# Mutations in a minibinder against an actinomycete phosphodiesterase

The target is a phosphodiesterase from Actinomycetes.

Target sequence: MTKILLIGLDGLNLDPTFDSSAPAAPFLADLRARSTYASITIDGPTISGPSWATLLTGATYAEHGVADNTLVGHRLEAYPDLLTQAATHGATTFAAAGWGALVDPAGPGPIIRTRPDDQRAGGHRIICRDGETYGYRTVDAEIAAFSAYALREAGPDVSFVYFCDVDDAGHVYGAESAEYRDAIGRVDALTERLCATVERRSALTGEAWLVTITTDHGHRPEGGHGGDSAAERSSFVIGHGIGRGNPNWPSSIRPESLTPLLLAETGHPSRET

Starting binder sequence: MTVREFLEKYEKRLDELVEEGEVGEDKYFLFDEFAENLDNYFLLEKEVSEASYQDLYDIFELLVNSQ

The two are predicted to dock like this:
């Protein structure tokens, strides 16, 4: 049984991140070179809500009905997220995010189901922080520390950890700014912390893990998204085996294929893709 | 130490920082959320390893330095 860590890096432009001579994310660039990599084209709205709903549920945009970040009109009750799907086969699950639409039981959505009975039973945990109030730079760091703790001590079967510092910097400073590049570097270091934690746990327990990293969209050069430029539509997935081999994925996948691909790596069936 | 003992120690530390004027009383809300998150894991009686101590300490430092 392979355990899954999915790290969602909101608003990450591929070109500065993976630049061949001077990557803004040296850890991610090295990891990509040692891992399975597939391109993803966001062929619906380049907006966090619709993209994360598609990536995390495996439903198409038309199916889940999330059309913007208000989540008004969504059908998420009919289209469970990756963690909820894994839990139907006995998986323990963990999610940590600073954006309410993903995890806040009181907010719009959430895209990741709260599952209060499973939380009380010890099968599911949510860390919900408030990056809008306290800033995503600080909240991402808290989430990384909490997630490292949870990965080390509990070893959930399927985990989703979300960082938004990069997207926030893109909106404030633009995607060609030094500040955006610095945010990529910070999130790269947080990602490295989680990967190192999983590597240590796998070495101690003999567990097989798949660490997966993706983004929901990029930014225009001046900052912002929601259009259809190449930068906004370009996404990816890295699949990195720890205590096992890397996955065998096509070089290009659709956004709604991510969840079923991950569930297949656990050995549990999902919705038809 | 256990996770419960960690929380007790650092609640007292937060009390000291507030009494000394180093941080505001608003940080108690953040600490309470942190403690509730740890409690929800049923891990309160689990011993905190050296590496896990660092994770929990990092969270404490972030919350007391939060703007």
């Amino acid at each position: 049984m392979t355990k899954i860590l999915l790290i969602g890096l909101d608003g990450l432009n591929l070109d500065p991140t993976f630049d061949s001579s001077a990557p803004a994310a040296p850890f991610l660039a090295d990891l990509r070179a040692r891992s399975t990599y597939a391109s993803i084209t966001i062929d619906g709205p380049t907006i966090s809500g619709p993209s994360w709903a598609t990536l995390l549920t495996g439903a198409t945009y038309a199916e889940h009905g999330v059309a913007d970040n208000t989540l008004v009109g969504h059908r998420l009750e009919a289209y469970p997220d990756l963690l909820t799907q894994a839990a139907t086969h006995g998986a323990t699950t963990f999610a940590a995010a600073g954006w309410g639409a993903l995890v806040d039981p009181a907010g719009p959505g959430p895209i990741i189901r709260t599952r209060p009975d499973d939380q009380r039973a010890g099968g599911h945990r949510i860390i919900c922080r408030d990056g809008e109030t306290y800033g995503y730079r600080t909240v991402d760091a808290e989430i990384a520390a909490f997630s490292a703790y949870a990965l080390r001590e509990a070893g959930p079967d399927v985990s989703f950890v979300y960082f938004c510092d990069v997207d926030d910097a893109g909106h404030v400073y633009g995607a060609e700014s030094a500040e955006y590049r610095d945010a990529i570097g910070r999130v790269d270091a947080l990602t490295e912390r989680l990967c190192a934690t999983v590597e240590r746990r796998s070495a101690l327990t003999g567990e097989a893990w798949l660490v997966t990293i993706t983004t929901d969209h990029g930014h225009r050069p001046e900052g912002g998204h929601g259009g259809d430029s190449a930068a906004e539509r370009s996404s990816f997935v890295i699949g990195h085996g720890i205590g096992r081999g890397n996955p065998n994925w096509p070089s290009s996948i659709r956004p709604e294929s991510l969840t079923p691909l991950l569930l297949a790596e656990t050995g549990h069936p999902s919705r038809e893709t | 130490m256990t996770v419960r003992e960690f929380l007790e120690k650092y609640e007292k530390r937060l009390d000291e920082l507030v009494e000394e004027g180093e941080v505001g009383e608003d940080k108690y809300f953040l600490f309470d959320e942190f403690a509730e998150n740890l409690d929800n894991y049923f891990l309160l009686e689990k011993e905190v390893s050296e590496a896990s101590y660092q994770d929990l300490y990092d969270i404490f430092e972030l919350l007391v330095n939060s703007q």

All structures and binding effects described here are inferred by computation, and none has been measured.

## Step 1: Y41->F and A51->Q

Binder Y41, in helix 2, rests against target F94, R125, A150 and A154, while binder A51, in helix 3, touches target R152. The double mutant should bind the target more avidly than the starting design, and it becomes the current lead.

F41 trades target A154 for F146 and Y149, and its backbone hydrogen-bonds to target R125. Q51 hydrogen-bonds to target R152 and reaches R200. Losing the hydroxyl may suit the aromatic patch, and the longer amide may suit the arginines, but their shares cannot be separated.

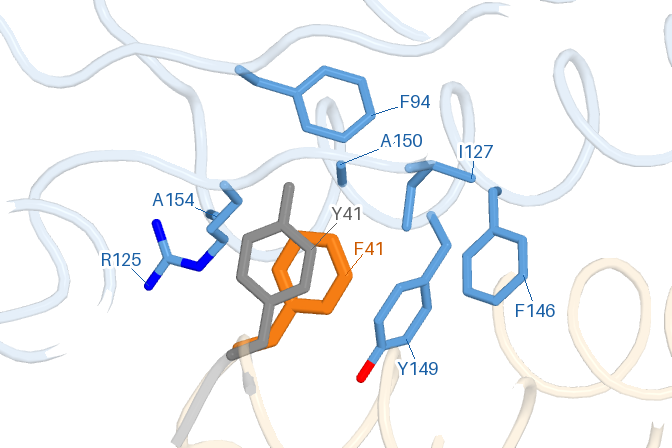
Y41->F, with the old side chain in gray, the new one in orange, and target residues including F94, R125, F146 and Y149 in blue. Each close-up shows one of several predicted models, with close polar atoms joined by dashes; only those that persist from model to model count as bonds in the text.

## Step 2: L62->E and L63->H

In binder helix 3, L62 lies against target T138, A141 and E142, and its neighbor L63 grazes target E142. If these mutations were made, binding would probably be severely compromised, so neither is kept.

The variant cannot be placed reliably on the target. One plausible cause is that a carboxylate replaces a nonpolar side chain beside the target's acidic E142.

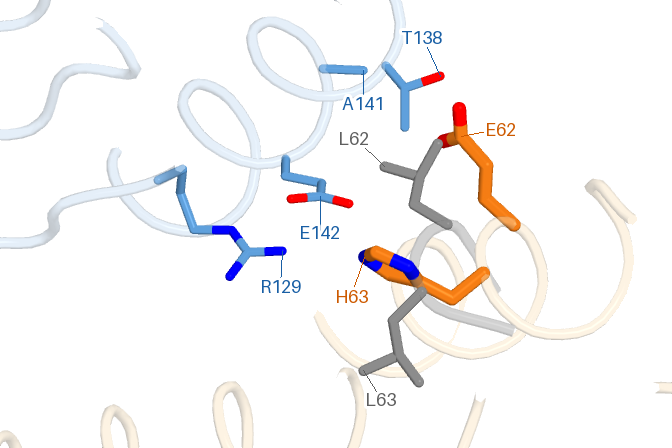
L62->E and L63->H with target R129, T138, A141 and E142.

## Step 3: E33->Q, S52->D, D55->I and L62->Y

Binder E33, in helix 2, forms a salt bridge with target R129. In helix 3, binder S52 hydrogen-bonds to target R152 and E153, binder D55 pairs with target R152 and R193, and binder L62 covers target T138, A141 and E142. According to the prediction, this variant binds far worse than the current lead, which stands.

No dependable bound structure emerges. Isoleucine cannot make the salt bridges of D55, and D52 may repel target E153, though any of the four mutations could contribute.

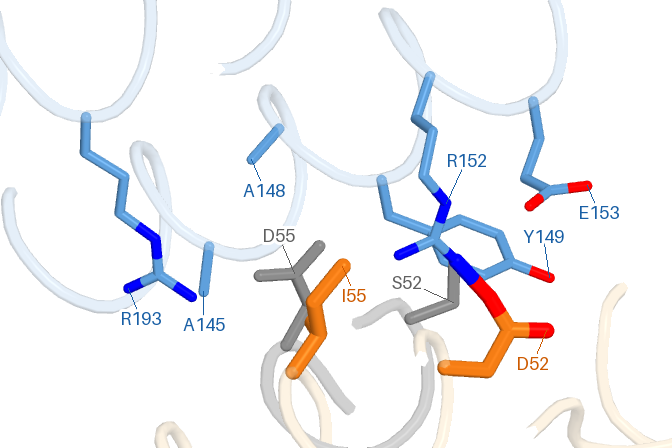
D55->I and S52->D with target Y149, R152, E153 and R193.

## Step 4: F34->P, F41->V, F42->R and I59->V

Binder F34 and F41 in helix 2 and I59 in helix 3 all touch target F146, while the binder's loop residue F42 meets target G122. The predicted effect on binding is strongly unfavorable, and the set is dropped.

How this variant would sit is uncertain. Proline may disrupt helix 2, the valines offer less nonpolar surface, and R42 brings positive charge near target R125.

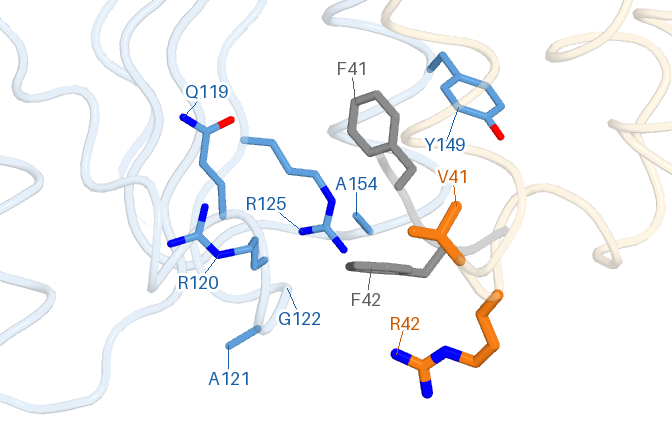
F41->V and F42->R, laid onto the earlier design's pose, with target Q119, G122, R125 and Y149.

## Step 5: E33->D and F41->N

Binder E33 pairs with target R129, and binder F41 sits among target F94, R125, F146, Y149 and A150. With both mutations in place, the binder is expected to underperform the current lead by a wide margin, so the lead is unchanged.

There is no trustworthy complex to explain the loss. Aspartate holds its charge closer to the backbone and asparagine gives up an aromatic ring, but this pair alone cannot show which matters.

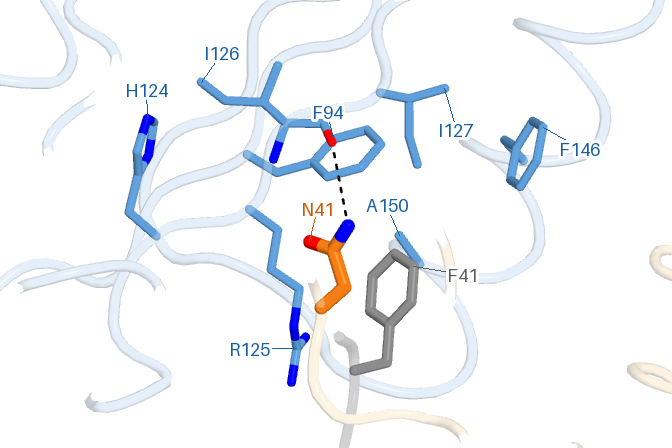
F41->N with target F94, R125, I126 and F146.

## Step 6: D55->N and L62->I

Binder D55 lies against target A148 and Y149 and forms salt bridges with R152 and R193. Binder L62 contacts target T138, A141 and E142. When the pair is evaluated for binding, the computed call is unfavorable, and it is set aside.

N55 hydrogen-bonds to target R193 but loses the salt bridges and the bond to the target's Y149 backbone. I62 no longer reaches target T138, and binder S52 loses its bond to target R152. Removing a negative charge beside these arginines is a likely cost, possibly compounded by thinner packing at position 62.

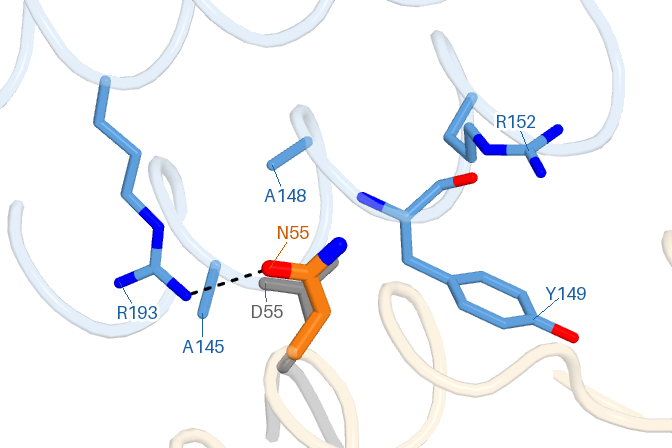
D55->N with target A148, Y149, R152 and R193.

## Step 7: F41->M and L62->A

Binder F41 occupies the patch around target F94, F146 and Y149, and binder L62 spans target T138, A141 and E142. This mutant should bind less avidly than the current lead and is not carried forward.

M41 still touches target R125, F146 and A150 but loses F94, Y149 and the backbone hydrogen bond. A62 retains only target E142, and binder S52 again loses its bond to target R152. New contacts from binder S66 and Q67 around target Y134 and G135 apparently fail to compensate.

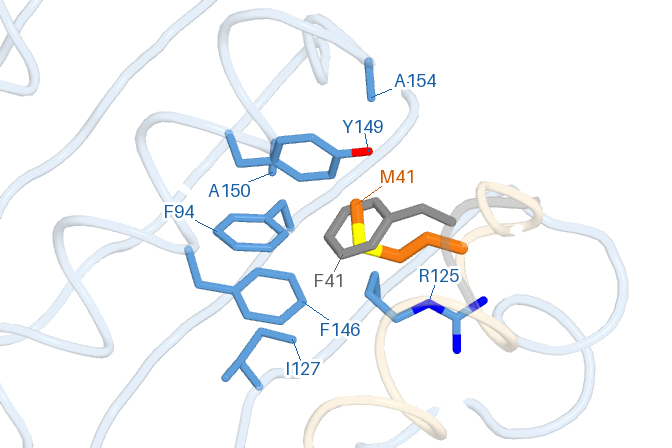
F41->M with target F94, R125, F146, Y149 and A150.

## Step 8: E33->S and F41->N

Binder E33 makes the salt bridge to target R129, and binder F41 nestles between target R125 and the aromatic patch. If these mutations were made, binding would probably be improved. Both enter the current lead.

S33 only brushes target R129. N41 keeps the backbone bond to target R125 and adds hydrogen bonds to target Q119 and the I126 backbone. Binder F42 shifts from target G122 onto R125, Y149 and A150, perhaps replacing the lost ring. Meanwhile, binder L38 leaves target Y149, and binder N40 loses its bond to target R125.

This variant differs from that of step 5 only at position 33, so alongside N41, serine is predicted to serve far better than aspartate. The contacts do not show why. A mutation that fails in one combination can still belong in another.

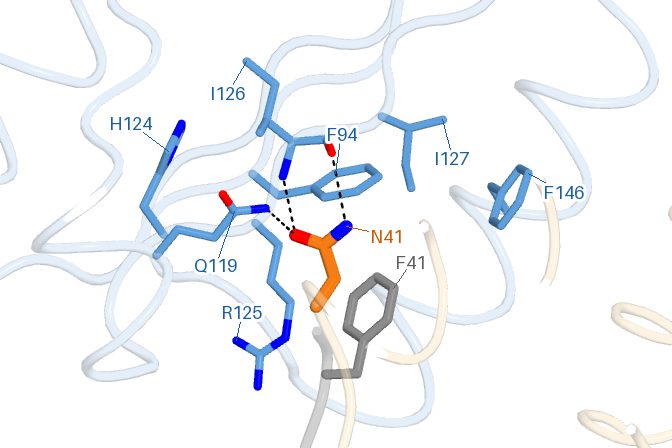
F41->N with target Q119, R125, I126 and F146.

## Step 9: F29->I, L43->D, V48->L and L63->I

Binder F29 in helix 2 skims target Y134, and binder L63 in helix 3 skims target E142. The binder's loop residues L43 and V48 make no lasting contact. According to the prediction, the variant binds better than the current lead, and it takes over with all four mutations.

L48 now reaches target Y149, and binder Q51's hydrogen bond to target R152 reappears. I29 and I63 remain marginal, and D43 has no stable partner. Extra nonpolar cover on target Y149 is a reasonable explanation, although V48->L is never tested alone.

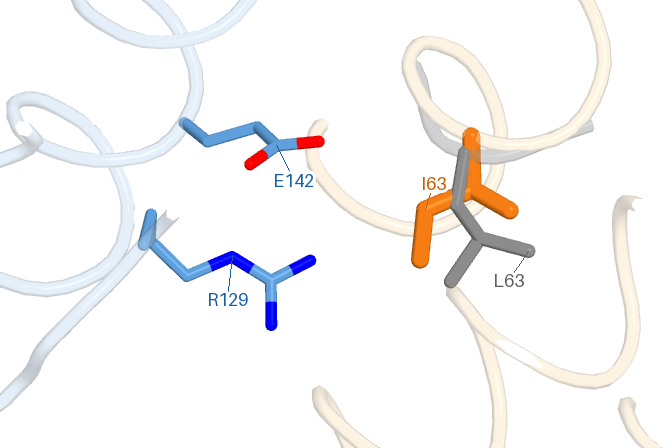
L63->I with target R129 and E142.

## Step 10: L30->Q and V64->I

Binder L30, in helix 2, leans on target Y134, whereas binder V64, in helix 3, has no regular target partner. The predicted effect on binding is essentially nil, and the current lead stays.

Q30 still leans on target Y134, I64 stays out of contact, and binder I59 picks up target E142. The methylenes of glutamine may stand in adequately for leucine.

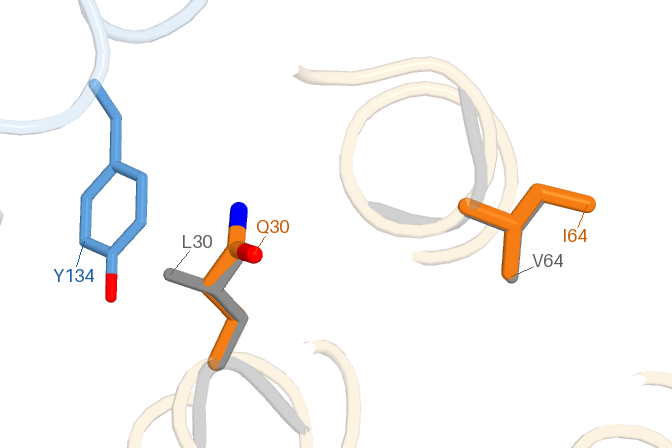
L30->Q and V64->I with target Y134.

## Step 11: F31->Y, F34->M, N37->F and Q51->E

In binder helix 2, F31 has no consistent contact, F34 touches target F146, and N37 touches target I127 and F146. Binder Q51 hydrogen-bonds to target R152. With these mutations in place, the binder is expected to roughly match the current lead, and they are not adopted.

M34 preserves the contact with target F146, F37 adds target F94 and I126, and binder L30 gains target R129. However, E51 touches target R152 without a hydrogen bond, and binder N41 loses its bonds to target Q119 and I126. Gains in packing may cancel the polar losses.

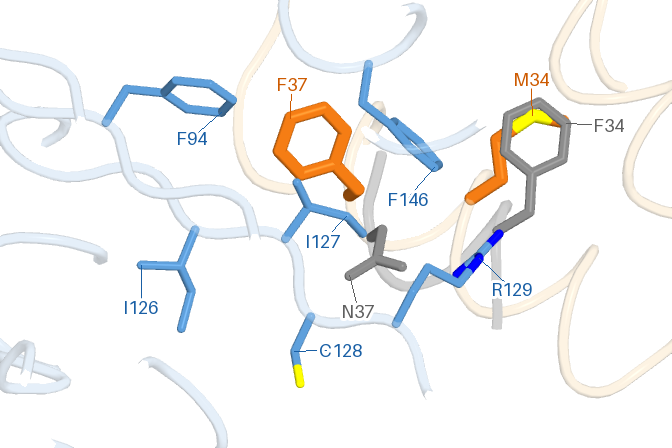
N37->F and F34->M with target F94, I126, I127 and F146.

## Step 12: I29->K and K46->F

Binder I29 lies just within reach of target Y134, and the binder's loop residue K46 forms a salt bridge with target E153. On evaluation, the computed call for binding is neutral, so the current lead is retained.

Neither new side chain holds on to the target, but binder S49 now hydrogen-bonds to target E153, and binder S52 presses against it. The salt bridge seems dispensable, perhaps because these neighbors compensate.

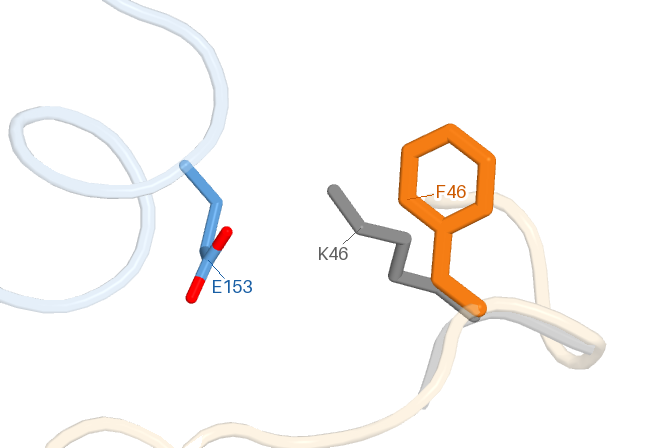
K46->F with target E153.

## Step 13: S33->E, N37->L, N40->S and N41->D

In the current lead's helix 2, S33 hydrogen-bonds to target R129, N37 meets target I127 and F146, and N40 grazes target Q119. Binder N41 bonds to target Q119, R125 and I126. This mutant should bind much less avidly than the lead and is discarded.

E33 restores the salt bridge to target R129, L37 keeps the same partners, and S40 loses touch. D41 retains target R125 but loses the bonds to Q119 and I126, and binder Q51 loses its bond to target R152. Unlike asparagine, a charged aspartate side chain cannot donate hydrogen bonds, which may explain part of the drop.

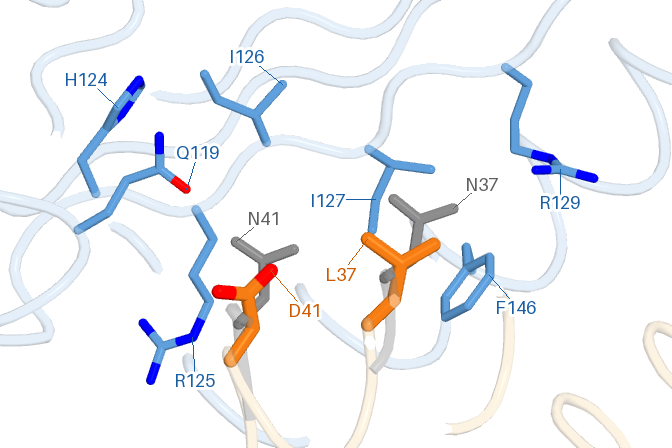
N41->D and N37->L with target Q119, R125, I126, I127 and F146.

## Step 14: S52->W and I59->W

In binder helix 3, S52 fits against target Y149 while bonding to R152 and E153, and I59 sits on target A145 and F146. If both became tryptophan, binding would probably be badly compromised. The current lead remains.

The prediction settles on no clear binding arrangement. Bulky indole rings probably crowd this closely fitted face, and the serine hydroxyl is lost as well.

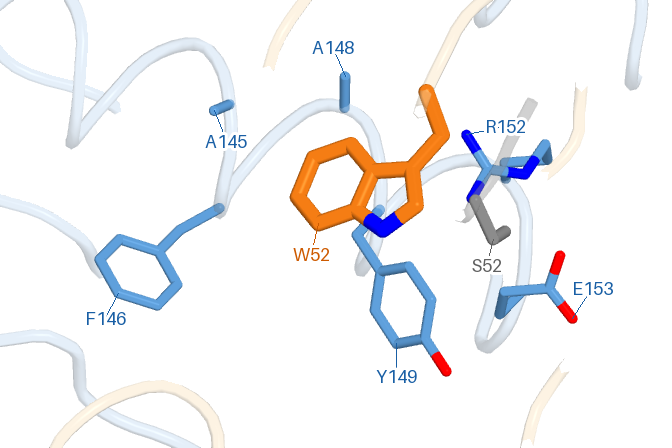
S52->W with target Y149, R152 and E153.

## Step 15: N37->W and N41->V

Binder N37 rests on target I127 and F146, and binder N41 hydrogen-bonds to target Q119, R125 and I126. According to the prediction, this variant binds far worse than the current lead, and it is not kept.

W37 bonds to the target's I126 backbone and reaches Y149, but V41 merely touches target R125. Binder L30, S33 and L38 lose their respective contacts with target Y134, R129 and F146. The missing asparagine bonds, a helix shifted by tryptophan, or both could be responsible.

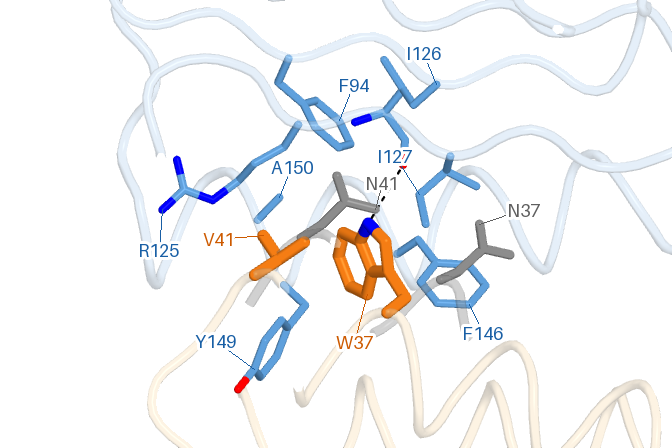
N37->W and N41->V with target R125, I126, I127, F146 and Y149.

## The best design and what the predictions favor

The best design is the variant from step 9, predicted to bind far better than the start. It carries F29->I, E33->S, Y41->N, L43->D, V48->L, A51->Q and L63->I.

Final binder sequence: MTVREFLEKYEKRLDELVEEGEVGEDKYILFDSFAENLDNNFDLEKELSEQSYQDLYDIFELIVNSQ

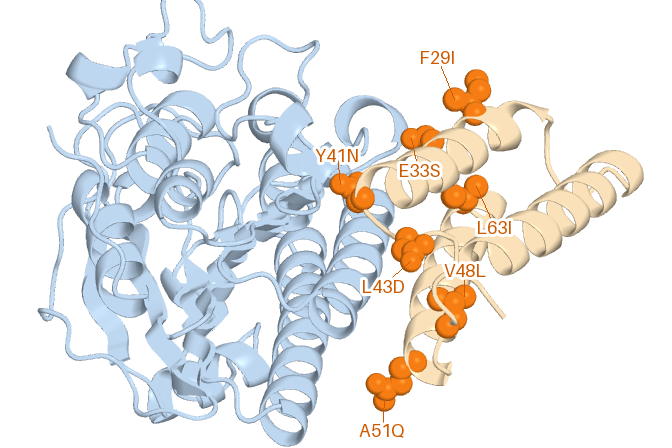
The final complex, with the target in pale blue, the binder in pale orange, and side chains that differ from the start as orange spheres.

Because every step combines mutations, preferences at single positions are inferences. The predictions favor a largely nonpolar cover over the target's aromatic residues, with binder F34, L38 and I59 on target F146, and binder F42, L48 and L56 on target Y149. They also favor leucine at binder position 62, against target T138, A141 and E142, since every variant replacing it fares worse.

Around this core, they favor specific polar side chains. Acidic binder D55 and D58 face the arginine patch of target R152 and R193, supported by an amide at binder position 51 and a small hydroxyl at 52. Toward the target strand containing R125 and I126, the favored arrangement is binder N41, with serine at 33 and F42 supplying the neighboring ring.

Binder positions 29, 30, 46 and 64 appear tolerant of the substitutions tried. The predictions disfavor combinations that remove the charge at binder position 55, put tryptophan at 52 and 59, or introduce proline into helix 2. They likewise argue against acids at binder positions 52 or 62, close to the target's glutamates, valine or aspartate at 41, and aspartate at 33 alongside N41.